The starting design is an antibody Fv modelled against a transposase, or possibly one domain of it. All structures and binding outcomes here come from computation, with no experiment behind them.

Target sequence: MWSEPYLETCCRSALHRLMLSGAAGRPPGMKDQPCLERLERMGLASQDTNGRYHPTPQGAARHESEILSPS

Starting design: VH: EVQLVESGGGLVQPGGSLRLSCAASGFTLSKYTMTWVRQAPGKGLEWVSYIISSNGLTYYADSVKGRFTISRDNSKNTLYLQMNSLRAEDTAVYYCARSSTNSLSTGLDVWGQGTLVTVSS VL: DIQMTQSPSSLSASVGDRVTITCQASQDVGEWLNWYQQKPGKAPKLLIYDASKLHTGVPSRFSGSGSGTDFTFTISSLQPEDIATYYCQQISSYRITFGQGTKVEIK

Co-folded model of the target and the binder:
Amino acid sequence: MWSEPYLETCCRSALHRLMLSGAAGRPPGMKDQPCLERLERMGLASQDTNGRYHPTPQGAARHESEILSPS
Amino acid sequence: EVQLVESGGGLVQPGGSLRLSCAASGFTLSKYTMTWVRQAPGKGLEWVSYIISSNGLTYYADSVKGRFTISRDNSKNTLYLQMNSLRAEDTAVYYCARSSTNSLSTGLDVWGQGTLVTVSS
Amino acid sequence: DIQMTQSPSSLSASVGDRVTITCQASQDVGEWLNWYQQKPGKAPKLLIYDASKLHTGVPSRFSGSGSGTDFTFTISSLQPEDIATYYCQQISSYRITFGQGTKVEIK
Repeated sequence: MWSEPYLETCCRSALHRLMLSGAAGRPPGMKDQPCLERLERMGLASQDTNGRYHPTPQGAARHESEILSPS
Repeated sequence: EVQLVESGGGLVQPGGSLRLSCAASGFTLSKYTMTWVRQAPGKGLEWVSYIISSNGLTYYADSVKGRFTISRDNSKNTLYLQMNSLRAEDTAVYYCARSSTNSLSTGLDVWGQGTLVTVSS
Repeated sequence: DIQMTQSPSSLSASVGDRVTITCQASQDVGEWLNWYQQKPGKAPKLLIYDASKLHTGVPSRFSGSGSGTDFTFTISSLQPEDIATYYCQQISSYRITFGQGTKVEIK
């Protein structure tokens, strides 16, 4: 069974802040840059032409399942 | 039974406006990322827009950005696409589609049958 | 945007033939690639998600493989009801894109 059971705390926090950054996206070069890069490698975030990060469809789904709907 | 039904298509002159509706049944629309995809006659599929379930963020293809607005009315379980400043190249069948859910695997797993928009030149 | 290029644009094959369609991404999309079937006059249907996983109810003659930039979709034994146009779709970017489609016909 393929699974990615959880995100590390840094990546969870970065994904949450990414979802809160609005349509303009999250700027590069902040403290959570390494976590945004990891999210991108996992397919959960991607950059626009100005280098700002946005959630992918699966990143939004992952945020919903792991962060917004905890037990 | 999970269903999506588009409506509001028709003939409109260039520069005109039209609002498409997509009524969802069998599931709660606000729990899913909802997508508009269009297909010009005889052409392939083109992504238009989606609205993210949890926070309502919207994204648009460059070809429609600034002219089209995706929205939803959760009390009516309905997705909308407001199309302004229409051009001949917007002529297409417009489908609404549901992204698969809170799973780690995503795809457009439910589609409506589409509504035709014709922008006459 | 990530461009998705399908090959071939169209093909004709006989019932029972093995059919192979490729999809090439302009940049690495991981396994975040889906395949759709669209029969004439109908809405698309999801066949394969995450490059290789069959969607519920899809016949086992359909399969997908690949990762990164090069993906393959295969019909192991073409049936008359498989006349359709097939599309790949990437969801690695927040700006999703489709391939241009591959039309499959029966000789």

Numbering is sequential along each chain. Binder residues are marked heavy or light, and unmarked residues are the target's.

In CDR-H2, heavy Tyr50 and Ile52 rest against the helix bearing Pro57 and Ala60. Heavy Asn55 hydrogen-bonds to the Met19 backbone, heavy Leu57 covers Gly22 and Ala23, and heavy Tyr59 lies against His54 and hydrogen-bonds to it. Heavy Thr106, light Trp32 and light Ile91 surround Gln58. Light Trp32, Ile91 and Tyr94 hydrogen-bond to the backbones of Met42, Gln58 and Ser46, respectively.

Each design is compared with the parent sequence, the best so far.

## Design 1

Problem: What do heavy Tyr50→His, heavy Thr101→Val and light Ile96→Leu do together?

Solution: The design ranks lower and is dropped. Heavy His50 only grazes Pro57, where tyrosine packed, although light Leu96 now packs there. Heavy 101 stays marginal to Ala61. The smaller ring may cover the proline less well, but the substitutions cannot be separated.

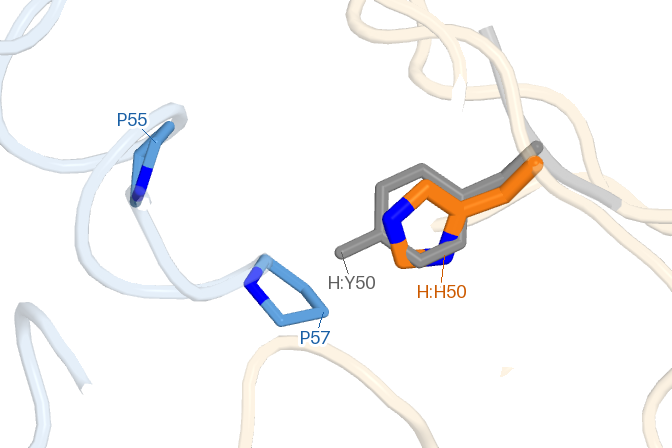
Heavy Tyr50→His near Pro55 and Pro57, with the old side chain gray, the new one orange and target residues blue. Dashes in these pictures mark polar contacts in a single prediction; the text follows the consensus of the predictions, so the two can differ.

## Design 2

Problem: How does light Tyr94→Trp in CDR-L3 fare?

Solution: It gives a poorer predicted binder. Tryptophan keeps the backbone hydrogen bond to Ser46 and the packing with Ser46, Asp48 and His54, so the contacts leave the decline unexplained. Tyrosine stays.

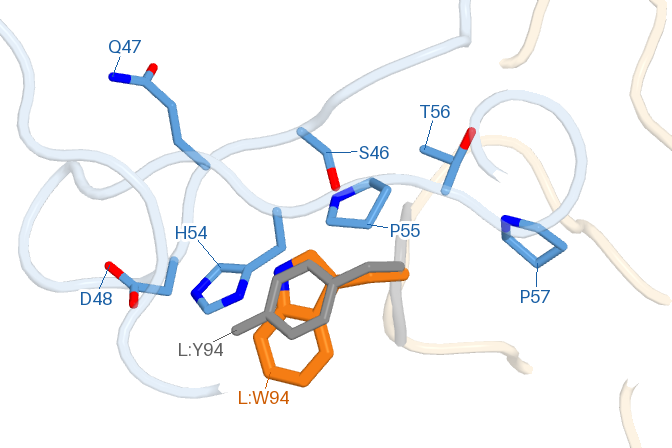
Light Tyr94→Trp beside Ser46, Asp48 and His54.

## Design 3

Problem: What follows from heavy Tyr59→Phe, heavy Asn102→Val and light Ser93→Thr?

Solution: The combination is predicted to be deleterious and is discarded. It has no reliable pose. Phenylalanine lacks the hydroxyl available to bond with His54, a plausible cost, while heavy Asn102 and light Ser93 made little or no contact. None is tested alone.

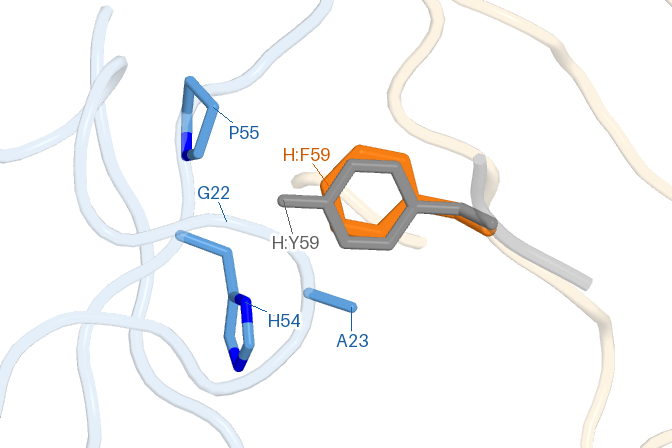
Heavy Tyr59→Phe near Ala23 and His54.

## Design 4

Problem: What is the effect of heavy Leu104→Lys in CDR-H3?

Solution: The design is a better predicted binder and becomes the parent sequence. Neither side chain contacts the target steadily, but heavy Ser53 gains a hydrogen bond to Glu64. The benefit seems indirect, perhaps from a loop adjustment or a positive charge in the neighbourhood of Glu4.

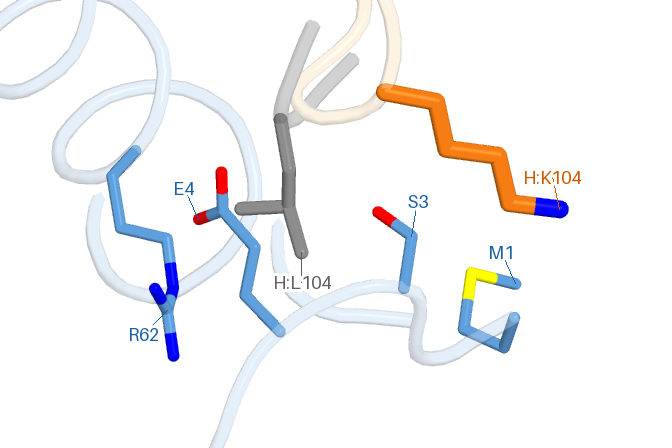
Heavy Leu104→Lys with Ser3, Glu4 and Arg62.

## Design 5

Problem: How do heavy Tyr50→Gly, Ile52→Gln and Thr101→Ser compare with the parent sequence?

Solution: They rank far lower and are not kept. The binder's placement becomes uncertain. Glycine removes the ring against Pro57, and glutamine puts a polar group where isoleucine met Ala60. Lost nonpolar packing is a likely cause, though no single substitution can be blamed.

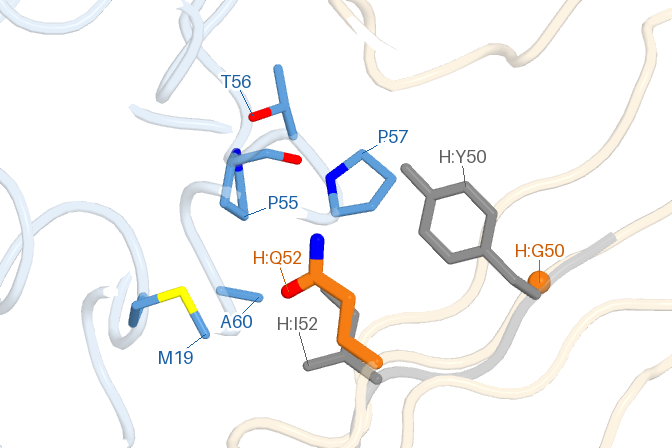
Heavy Ile52→Gln and Tyr50→Gly, laid onto the earlier design's pose, near Pro57 and Ala60.

## Design 6

Problem: What happens with heavy Asn55→Gly, Leu57→Met and Tyr59→His, all in CDR-H2?

Solution: The result is a much poorer predicted binder, and the parent sequence stands. Heavy Gly55 loses the bond to Met19, and heavy His59 touches His54 without hydrogen-bonding. Heavy Met57 keeps Gly22 and trades Ala23 for Met19 and Pro55. Light Trp32 also loses its bond to Met42. The added packing apparently cannot offset these combined losses.

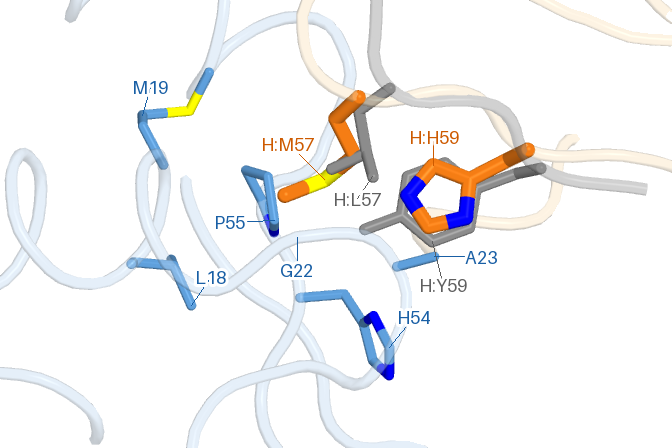
Heavy Leu57→Met and Tyr59→His near Met19, Gly22, His54 and Pro55.

## Design 7

Problem: What does heavy Tyr59→Arg do?

Solution: The design ranks lower, so tyrosine remains. Arginine retains both kinds of contact with His54, and adds packing and a hydrogen bond to the backbone at Ala23. These gains do not explain the result, though a rigid ring may suit the site better than a flexible, charged chain.

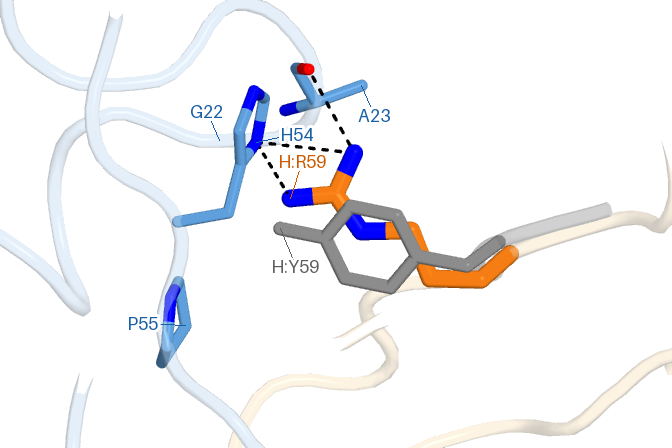
Heavy Tyr59→Arg beside Ala23 and His54.

## Design 8

Problem: How do heavy Thr101→Trp, heavy Thr106→Gln and light Tyr94→Leu perform?

Solution: They are predicted to be strongly deleterious and are set aside. No dependable pose emerges. The heavy substitutions add bulk near Ala61 and Gln58, while leucine removes the ring lying across Ser46, Asp48 and His54. Crowding, lost packing or both could be responsible.

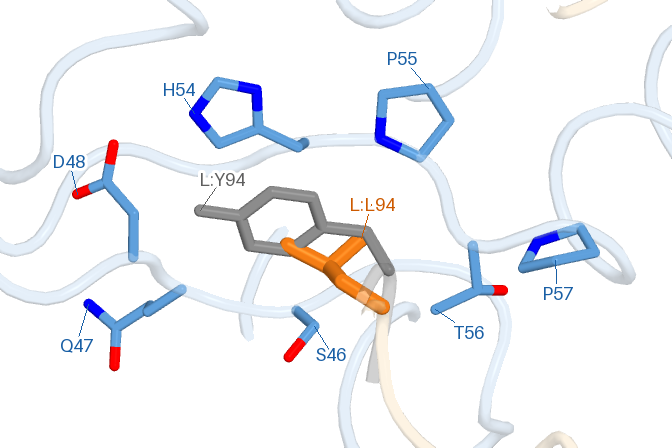
Light Tyr94→Leu near Ser46, Asp48 and His54.

## Design 9

Problem: What comes of light Trp32→Thr in CDR-L1?

Solution: A poorer predicted binder results, and tryptophan stays. Its broad ring spanned Met42, Gly43 and Gln58 and hydrogen-bonded to the Met42 backbone, whereas threonine just brushes Gln58. The bonds from light Ile91 to Gln58 and heavy Ser53 to Glu64 also vanish, suggesting that the ring steadies the wider interface.

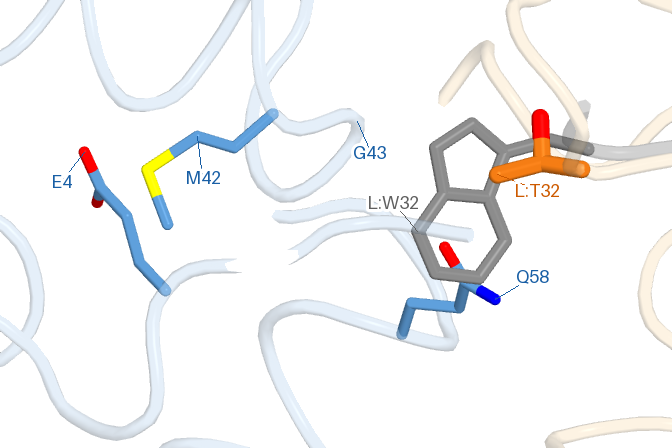
Light Trp32→Thr near Met42, Gly43 and Gln58.

## Design 10

Problem: What changes with heavy Tyr50→Phe?

Solution: The design ranks lower and is not adopted. Phenylalanine still meets Pro57, and heavy Ile52 gains Pro55, but heavy Ser53 loses its bond to Glu64. The tyrosine hydroxyl had no evident hydrogen bond to the target, so it may help indirectly by positioning the loop.

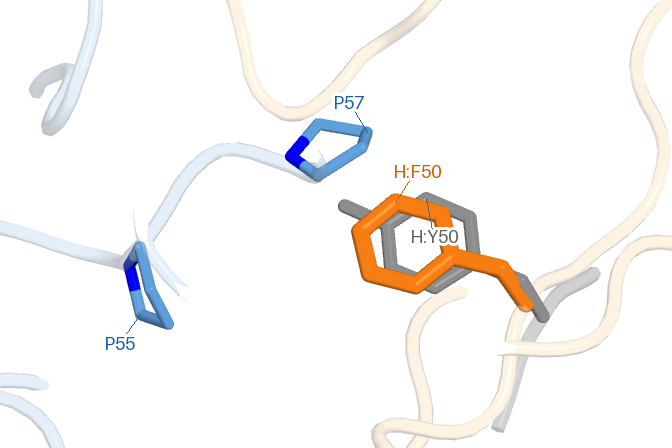
Heavy Tyr50→Phe beside Pro55 and Pro57.

## Design 11

Problem: How does heavy Ser103→Ala in CDR-H3 compare?

Solution: It is predicted to be neutral, and the parent sequence is retained. Serine only skimmed Arg62 and Ser65, and alanine has no steady contact. Light Trp32 loses its bond to Met42 at no clear cost, hinting that its packing matters more.

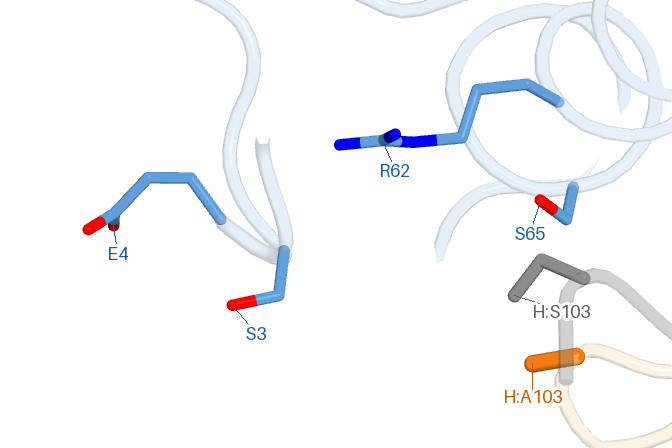
Heavy Ser103→Ala near Arg62 and Ser65.

## Design 12

Problem: What do heavy Asn55→Met, light Ile91→Leu and light Tyr94→Leu produce?

Solution: The design ranks far lower and is dropped. Its pose is too uncertain to read. The replaced residues engaged Met19, Gln58 and the strand around Ser46. Light Leu94 also appeared in Design 8, which casts suspicion on it without isolating it.

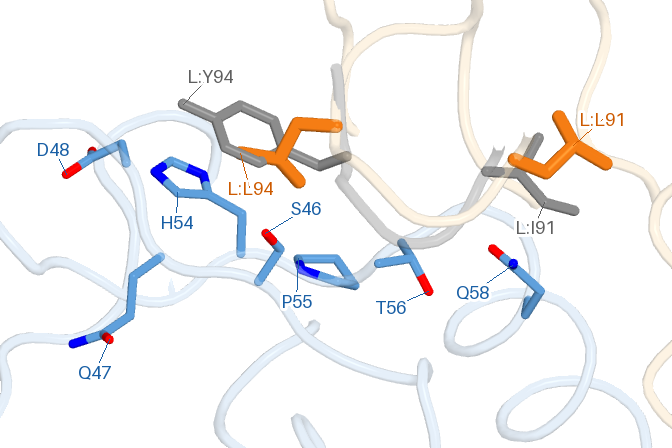
Light Tyr94→Leu and Ile91→Leu near Ser46, His54 and Gln58.

## Design 13

Problem: What is the outcome of heavy Ile52→Thr?

Solution: It ranks about level and is not carried forward. Threonine, branched like isoleucine, still packs against Ala60, but the pose shifts. Heavy Lys31 gains a salt bridge to Glu64 and a hydrogen bond to Ser69. Heavy Ser53 and light Trp32 lose their hydrogen bonds, and heavy Leu57 leaves Ala23. Gains and losses appear to cancel.

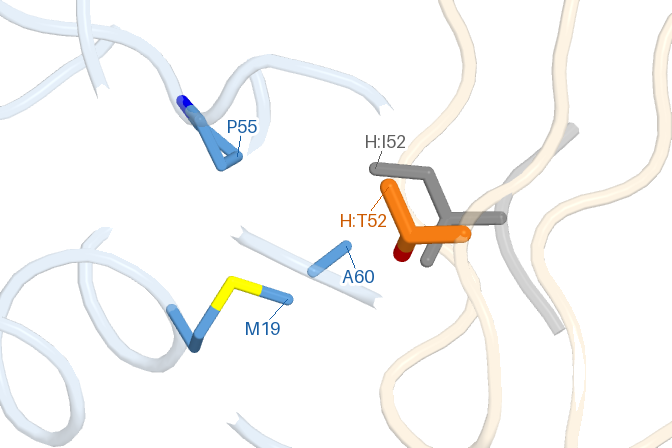
Heavy Ile52→Thr near Met19, Pro55 and Ala60.

## Design 14

Problem: Where does heavy Tyr50→Ser leave the design?

Solution: It is a much poorer predicted binder, so tyrosine is kept. Serine no longer reaches Pro57, and the bonds from heavy Ser53 to Glu64 and light Trp32 to Met42 disappear. Aromatic rings stack well on proline, which may explain why losing the ring costs more than losing the hydroxyl in Design 10.

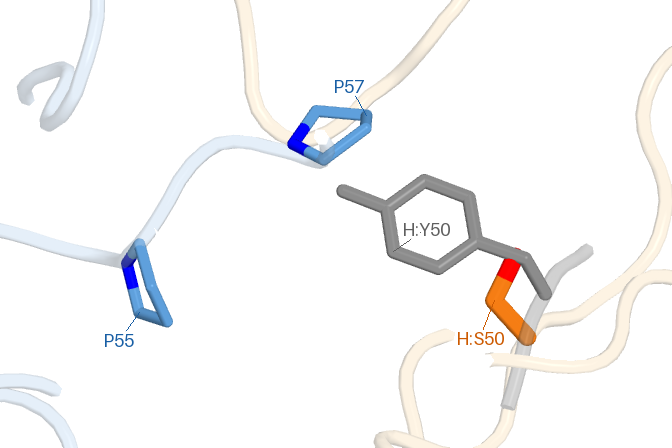
Heavy Tyr50→Ser near Pro55 and Pro57.

## Design 15

Problem: How do heavy Asn55→Ala, light Glu31→Lys and light Ile91→Thr fare together?

Solution: They are predicted to be beneficial, and this design becomes the parent sequence. Light Lys31 forms a salt bridge with Glu4, where glutamate had no steady contact. Light Thr91 keeps the backbone bond to Gln58, adds a side-chain bond to it and packs against Pro57. Heavy Ala55 swaps a hydrogen bond for packing with Met19.

Meanwhile, light Asp50 comes near the like-charged Glu4, heavy Leu57 leaves Ala23, and light Trp32 loses its bond to Met42. The new polar pairings plausibly outweigh these costs, but credit belongs to the set.

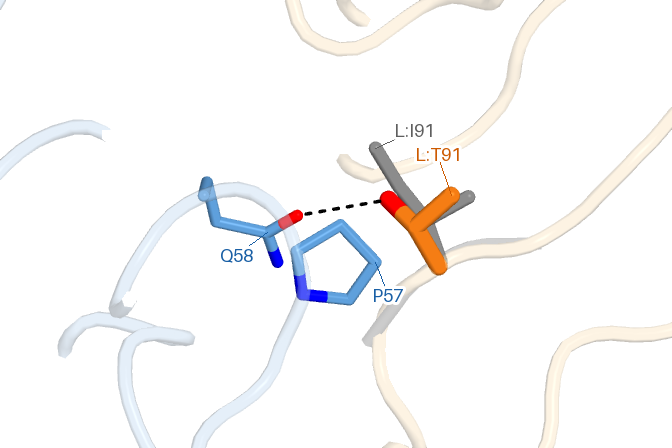
Light Ile91→Thr beside Pro57 and Gln58.

## Design 16

Problem: What follows from light Thr91→Tyr?

Solution: The design ranks far lower, and threonine stays. Tyrosine lies against Gln58 but gives up the hydrogen bonds to it and the contact with Pro57. Light Trp32 leaves Gln58 and bonds to the Arg41 backbone, while heavy Ser54 loses its backbone bond to Glu64. The ring is probably too bulky here.

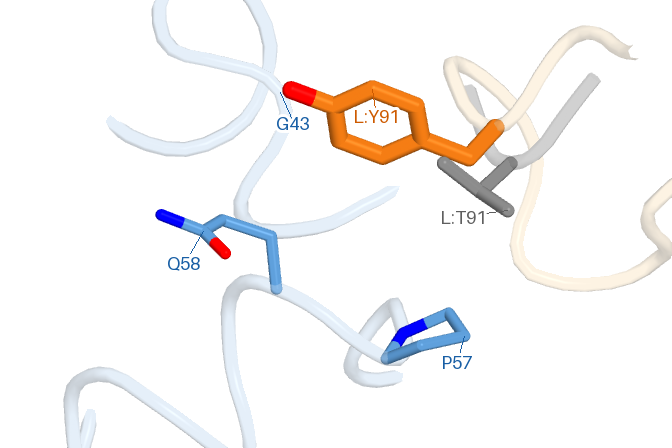
Light Thr91→Tyr near Gly43, Pro57 and Gln58.

## Design 17

Problem: What does heavy Tyr59→Arg do in the current parent sequence?

Solution: It is predicted to be strongly deleterious and is not kept. Arginine reproduces tyrosine's contacts with Ala23 and His54, so these do not explain the drop. Elsewhere, heavy Ser54 loses its backbone bond to Glu64, though light Asp50 moves away from Glu4. As in Design 7, the ring's shape may matter.

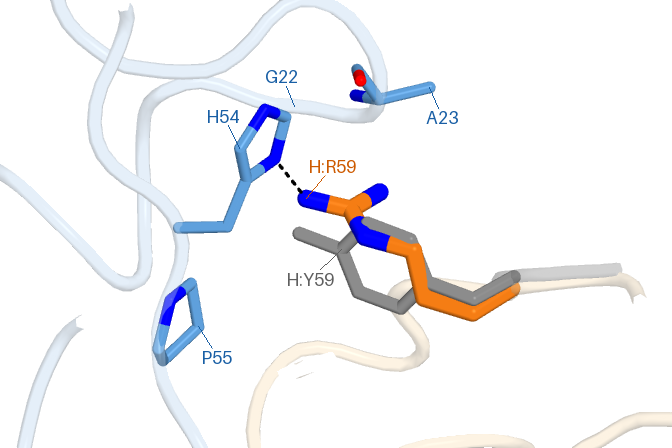
Heavy Tyr59→Arg near Gly22, Ala23 and His54.

## What the target wants

The overall best is Design 15, carrying heavy Asn55→Ala and Leu104→Lys with light Glu31→Lys and Ile91→Thr. It ranks far higher than the start and has a confidently predicted interface.

Final design: VH: EVQLVESGGGLVQPGGSLRLSCAASGFTLSKYTMTWVRQAPGKGLEWVSYIISSAGLTYYADSVKGRFTISRDNSKNTLYLQMNSLRAEDTAVYYCARSSTNSKSTGLDVWGQGTLVTVSS VL: DIQMTQSPSSLSASVGDRVTITCQASQDVGKWLNWYQQKPGKAPKLLIYDASKLHTGVPSRFSGSGSGTDFTFTISSLQPEDIATYYCQQTSSYRITFGQGTKVEIK

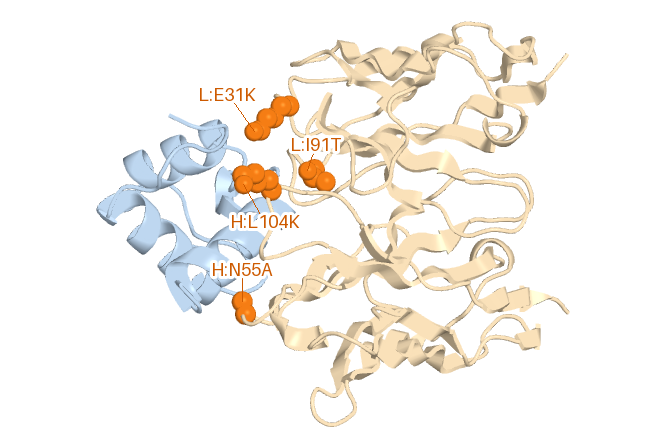
The final complex, with the target pale blue, the binder pale orange and side chains that differ from the start as orange spheres.

The predictions favor aromatic anchors: tyrosine at heavy 50 against Pro57, tyrosine at heavy 59 against His54, tyrosine at light 94 across Asp48 and His54, and tryptophan at light 32 over Met42, Gly43 and Gln58. Even related rings rank lower at heavy 50 and light 94.

Between these anchors, they favor compact branched residues: threonine at light 91, hydrogen-bonding to Gln58, and isoleucine or threonine at heavy 52 against Ala60. At the edges, lysine is favored at heavy 104, and heavy Ser54 bonds to Glu64. Light Lys31 opposite Glu4 and heavy Ala55 against Met19 are supported only as a set with light Thr91.

The predictions argue against small residues at heavy 50 or light 32, a bulky ring at light 91, and arginine at heavy 59, even when it adds contacts.